Client: The target is a glutaredoxin domain-containing protein from a Bdellovibrionales bacterium, and the site is a mostly helical surface rich in glutamates.

The target sequence is: MDQSVANRQSRRRVWTSEEIRSKVESSKVVLFTKGTKEQPRCGFSERAFVELEPWSSEVEVINVCEDSSIIPALRSVVGRKALPLVSVDGTFHSCSDDLPKMLESGELRHQVEKVFSKN

The starting nanobody, numbered sequentially along its chain, is: QVQLQESGGGLEQPGGSLRLSCATSGVTGEILYTGWYRQAPGKQRELVATFFRSGNTDYADFVEGRFTISRDNAKNTVYLQMNGLRPEDTAVYYCHAVEYIRSARILNDYWGQGTQVTVSS

Computed backbone of the complex, before any changes:
């Protein structure tokens, strides 16, 4: 029996709305995306990564493709929103709402800079 | 420090073509992306196309496959090939680049002076 199969089953947690809320409360900036920095799925995902580059070690990145429970959990918190979705100090900005303009204008990086410069 | 020099604008007929160039110099950090914006009189500046460090590209919906952004690394130049020009493409086109200075954790925006594209009606 493959040892990796047994270990996989012992540590799994399903994402819930409480885990989504915990992430956005514990990290000043959270990026929910379908891709990675190395393999972005769309132009807005890539632009979000590049606009956040100065804070890449402080930004929590959640790839919703890594666990099928993430999208349902996220929907229970923010409703049906297009990805990428960014939480800045607990406020959500989605690609279906204001995020495209914020990325194009540089407003996202400005707000992120502001929250990371606070004590 | 970073300087963007645009060229290639001009007057064209509907259906015609132009190629805009944006030569980049003075880079001390890393250019994360270079792109084109346009602004027609009385309108807001709008994004046209972006060329990312990764080699990926993105286009505004109104481009509708008519424009192609590309980069020649040997010349440090980004191009916008504009085909199927329409009168509504008339605008000043601005090159834009974002430089990351890792040591200072700063993103710097740079803009060219703009090049006029006019498509007769």
């Amino acid at each position: 029996m493959d040892q990796s199969v047994a270990n996989r089953q012992s540590r799994r947690r399903v994402w819930t709305s409480e885990e989504i809320r915990s992430k956005v409360e514990s990290s000043k900036v959270v990026l929910f995306t379908k891709g990675t920095k190395e393999q972005p799925r769309c132009g807005f995902s890539e632009r979000a990564f590049v606009e956040l580059e100065p804070w890449s070690s402080e930004v929590e990145v959640i790839n919703v493709c890594e666990d099928s429970s993430i999208i349902p959990a996220l929907r229970s918190v923010v409703g049906r929103k297009a990805l990428p979705l960014v939480s800045v100090d607990g406020t959500f900005h989605s690609c279906s709402d204001d995020l495209p303009k914020m990325l194009e204008s540089g407003e996202l990086r400005h707000q992120v800079e502001k929250v990371f410069s606070k004590n | 420090q970073v300087q963007l020099q645009e060229s290639g604008g001009g007057l064209e007929q509907p259906g015609g073509s132009l190629r805009l160039s944006c030569a980049t110099s003075g880079v001390t950090g890393e250019i994360l992306y270079t792109g084109w914006y346009r602004q027609a009189p009385g309108k807001q500046r709008e994004l046209v196309a972006t060329f990312f460090r990764s080699g990926n590209t993105d286009y505004a919906d109104f481009v509708e496959g008519r424009f192609t952004i590309s980069r020649d690394n040997a010349k440090n130049t980004v191009y916008l090939q504009m085909n199927g020009l329409r009168p509504e493409d008339t605008a000043v086109y601005y090159c834009h680049a974002v430089e990351y200075i890792r040591s200072a954790r700063i993103l710097n925006d740079y803009w060219g002076q703009g090049t006029q594209v006019t498509v007769s009606s």

Consultant: Every structure and binding outcome here is computed, and none is measured.

Client: Does L to W at position 107, in the binder's CDR3, favour binding or disfavour it?

Consultant: Strongly disfavours it, by prediction. Leucine rests against target E51, P54 and R109, whereas the mutant has no reliable bound arrangement. Tryptophan is probably too bulky for that space.

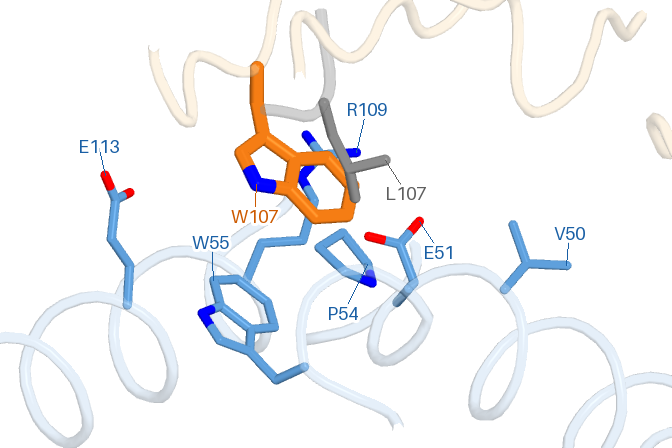
L to W at position 107 near target E51, P54 and R109, with the old side chain gray, the new one orange and target residues blue. The close-ups each come from a single predicted structure, whose polar contacts are dashed; the description keeps to bonds found in a majority of the models.

Client: Tell me if R to E at position 53, in CDR2, compromises binding.

Consultant: Yes, predicted binding is badly compromised. The arginine forms a salt bridge with target E53, though it also lies near the positive target K37. The mutant cannot be placed with confidence, perhaps because the two glutamates would repel.

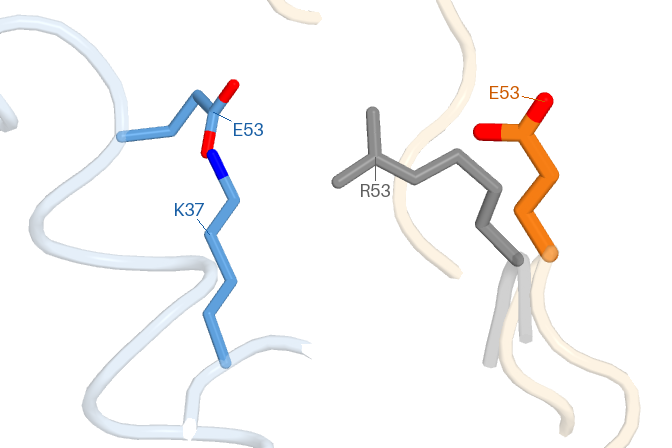
R to E at position 53, overlaid on the earlier design's pose, with target K37 and E53.

Client: Is binding lost with F to Q at position 52, in CDR2?

Consultant: Yes, modelled binding declines sharply. The ring lies across target E46, R47 and V50, and with glutamine no convincing complex emerges. A flexible polar side chain seems a poor substitute for that broad face.

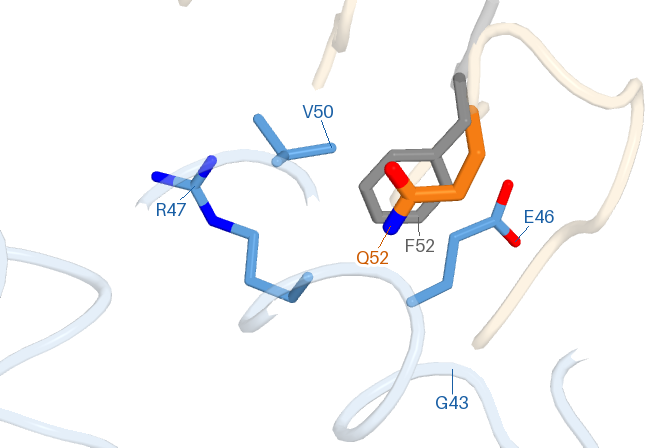
F to Q at position 52, with target E46, R47 and V50.

Client: Would D to L at position 58, in CDR2, be expected to raise or lower binding?

Consultant: Raise it, most likely, making this the best design so far. Aspartate touches target G43, while leucine also reaches target F44, plausibly a better partner for a nonpolar side chain. The gain comes although binder T50 loses its hydrogen bond to target R47, binder F52 its contact with target V50, and binder R53 its salt bridge.

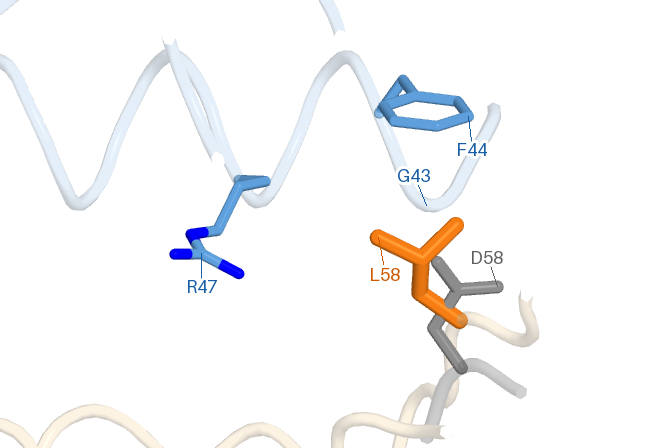
D to L at position 58, with target G43, F44 and R47.

Client: Keeping L58, suppose S to G at position 54, in CDR2, were present. Would this become a poorer binder?

Consultant: Yes, a far poorer one is predicted. Serine hydrogen-bonds to target E46, while glycine makes no lasting contact and may loosen the loop. Binder N56 settles against E46, apparently without compensating.

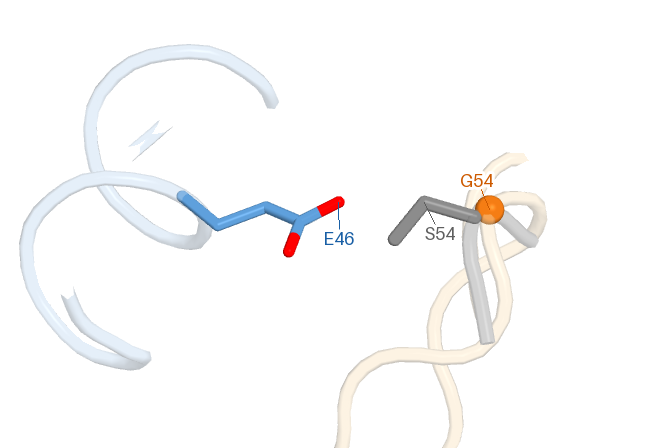
S to G at position 54, with target E46.

Client: Is S to D at position 54 a gain-of-affinity mutation?

Consultant: No, it reduces predicted affinity. The hydrogen bond gives way to a negative charge beside target E46, so repulsion probably replaces attraction, even though binder F52 regains target V50.

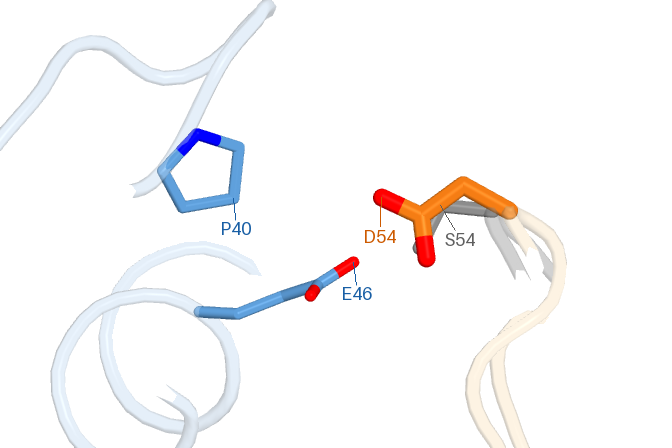
S to D at position 54, with target P40 and E46.

Client: Does F to S at position 52 favour binding or disfavour it?

Consultant: Disfavours it, as modelled. Serine touches and hydrogen-bonds to target E46, and binder N56 also leans on that glutamate, but the ring's contact with target R47 is gone. The new bond seems not to repay the lost coverage.

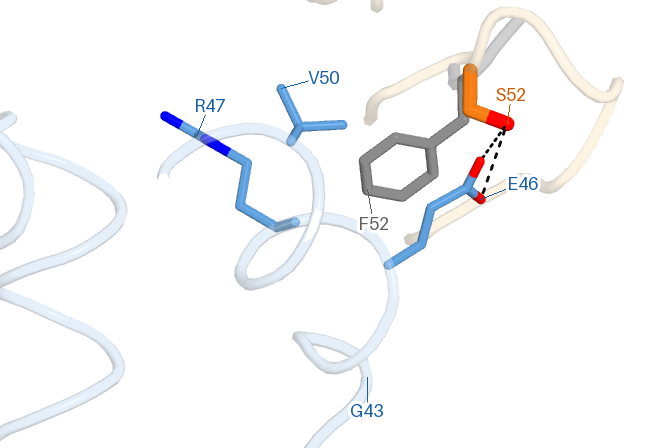
F to S at position 52, with target E46, R47 and V50.

Client: Tell me if L to K at position 32, in CDR1, compromises binding.

Consultant: It doesn't; it strengthens predicted binding, and K32 joins L58 in the best design so far. Leucine lies against target V50 and E53. Lysine keeps the V50 contact and forms a salt bridge with E53, so its hydrocarbon stem and charged tip appear to suit both neighbours. Binder L47 also gains a backbone hydrogen bond to target E104, and binder L107 reaches target V50.

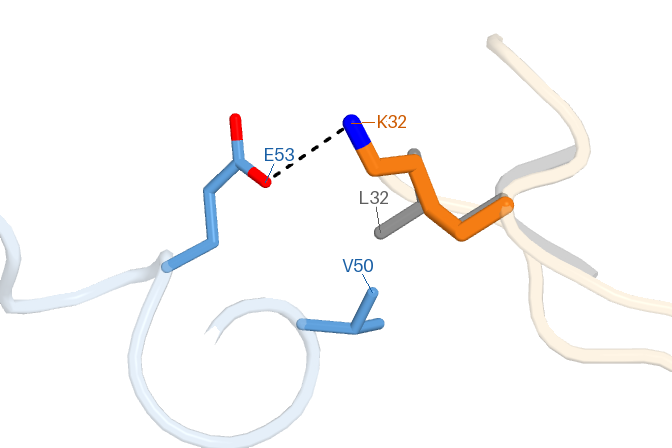
L to K at position 32, with target V50 and E53.

Client: Is binding lost with L to F at position 107?

Consultant: Yes, computed binding falls steeply. Phenylalanine meets target V50, E51, P54 and R109 just as leucine does, so those contacts don't explain it. Elsewhere, binder Y37 loses its packing and L47 its backbone bond with target E104, while binder E30 approaches the like-charged target E53. The ring may shift the whole nanobody.

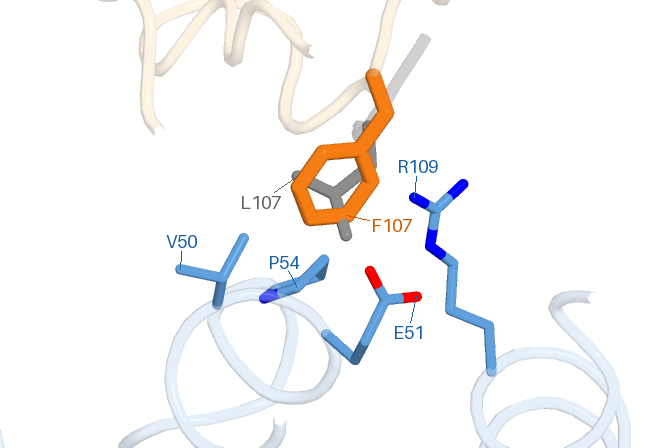
L to F at position 107, with target V50, E51, P54 and R109.

Client: Relative to the best design so far, would L to Y at position 107 raise or lower binding?

Consultant: A large drop is expected. Leucine's contacts around target P54 give way to no dependable placement at all. Like tryptophan and phenylalanine, tyrosine suggests that this spot accommodates aromatic rings poorly.

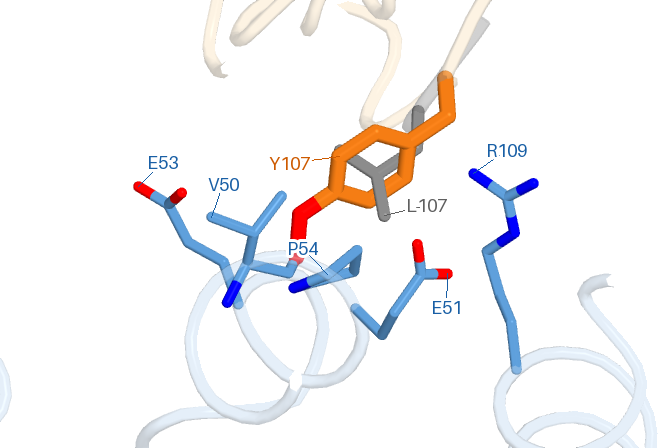
L to Y at position 107, with target V50, E51, P54 and R109.

Client: Suppose R to S at position 105, in CDR3, were present. Would this become a poorer binder?

Consultant: No, it is predicted to be about as good, and R105 stays. The salt bridge with target E58 disappears and serine only grazes target P54. That bridge seems to add little, as is common when water competes for the charges.

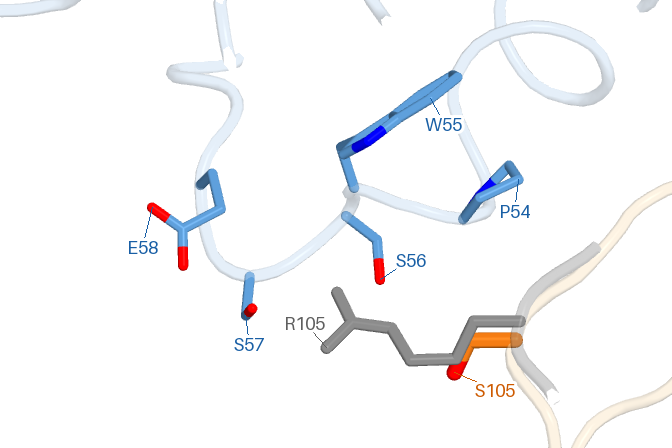
R to S at position 105, with target P54 and E58.

Client: Is Y to L at position 33, in CDR1, a gain-of-affinity mutation?

Consultant: Yes, modelled affinity improves, and L33 enters the best design so far. Leucine keeps tyrosine's packing against target R47 and V50 but gives up its hydrogen bonds to target R47 and E51. Binder F52 regains target V50 as binder L107 leaves it, and binder Y37 loses a hydrogen bond to target R47. Perhaps those bonds barely repay the cost of shedding water, but the contacts alone don't explain the gain.

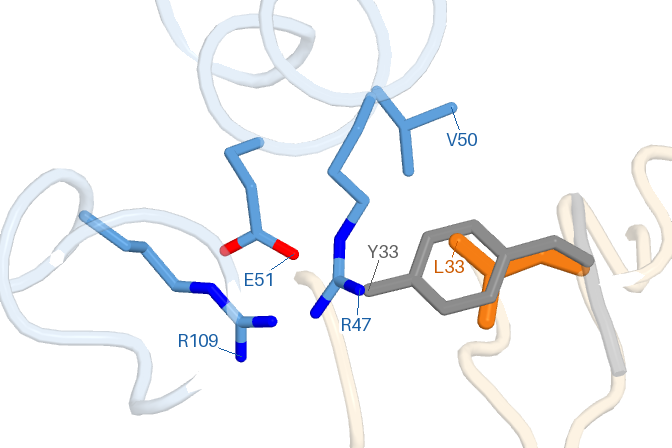
Y to L at position 33, with target R47, V50 and E51.

Client: Does T to V at position 50, in CDR2, favour binding or disfavour it?

Consultant: Neither, the prediction suggests, so threonine stays. These similarly shaped side chains both merely brush target R47, and the hydroxyl seems dispensable in this design.

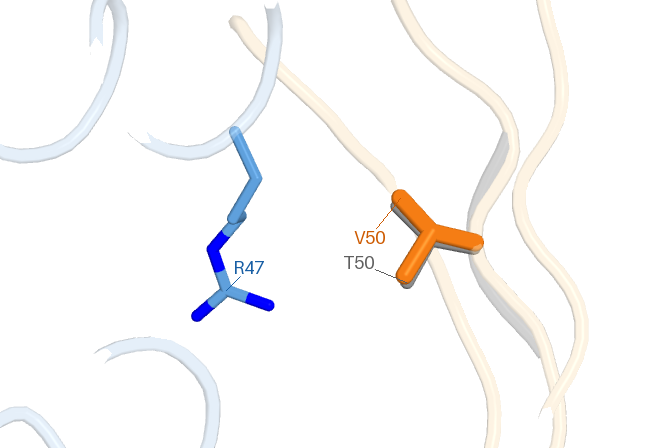
T to V at position 50, with target R47.

Client: Tell me if R to Q at position 102, in CDR3, compromises binding.

Consultant: No, predicted binding is intact, though without a gain R102 remains. Its salt bridge with target E53 goes, and glutamine finds no consistent partner. Binder K32 may already satisfy that glutamate.

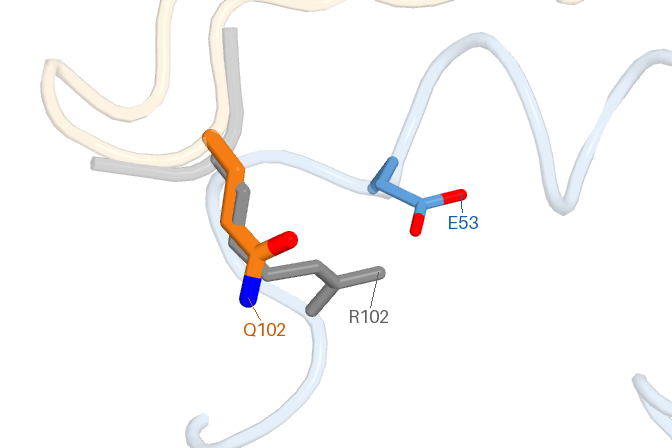
R to Q at position 102, with target E53.

Client: Is binding lost with S to N at position 54?

Consultant: No, it is expected to be preserved, and serine is kept. Asparagine also hydrogen-bonds to target E46. Set beside glycine and aspartate, this suggests that a side-chain hydrogen-bond donor is what matters.

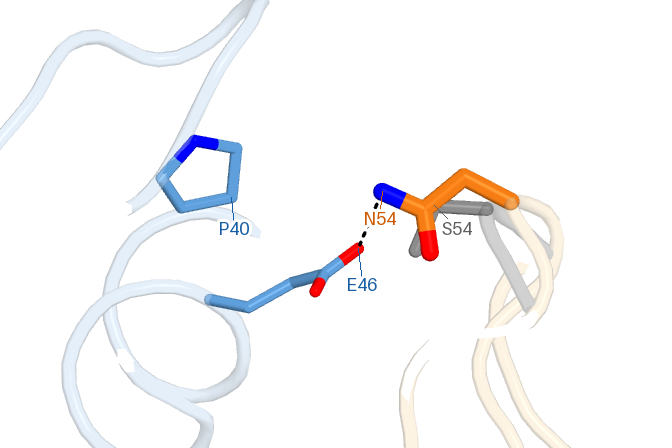
S to N at position 54, with target P40 and E46.

Client: Would F to Y at position 52 be expected to raise or lower binding?

Consultant: Neither; predicted binding is about unchanged, so phenylalanine stays. Tyrosine still covers target G43, E46 and R47, losing target V50 but adding hydrogen bonds to the target backbone at G43 and R47. Given the glutamine and serine mutants, the ring looks like the important feature.

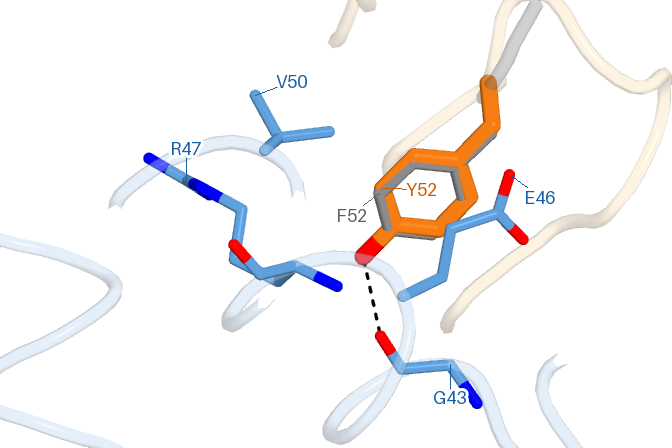
F to Y at position 52, with target G43, E46, R47 and V50.

Client: Which design is best overall?

Consultant: The one combining D to L at position 58, L to K at position 32 and Y to L at position 33. It is predicted to bind far better than the start, with a confidently modelled interface.

Its sequence is: QVQLQESGGGLEQPGGSLRLSCATSGVTGEIKLTGWYRQAPGKQRELVATFFRSGNTLYADFVEGRFTISRDNAKNTVYLQMNGLRPEDTAVYYCHAVEYIRSARILNDYWGQGTQVTVSS

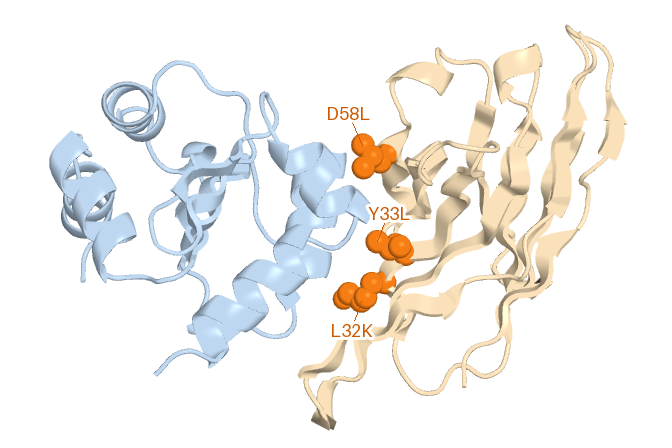
The final complex, with the target pale blue, the binder pale orange and the side chains that differ from the start as orange spheres.

Client: What does this target want from a binder?

Consultant: The predictions favour nonpolar packing along the target's helical surface, despite its many charges. That means leucine at binder position 58 against target G43 and F44, leucine at 33 against target R47 and V50, an aromatic ring at 52 over target E46 and R47, and leucine at 107 beside target E51, P54 and R109. They also favour lysine at 32 for target E53 and a neutral donor, serine or asparagine, at 54 for target E46. The salt bridges from binder R102 and R105 each appear dispensable when removed singly.

On the binder, the predictions argue against aromatics at 107, glutamine or serine at 52, glycine at 54, and acidic side chains at 53 or 54, where they would face the target's glutamates.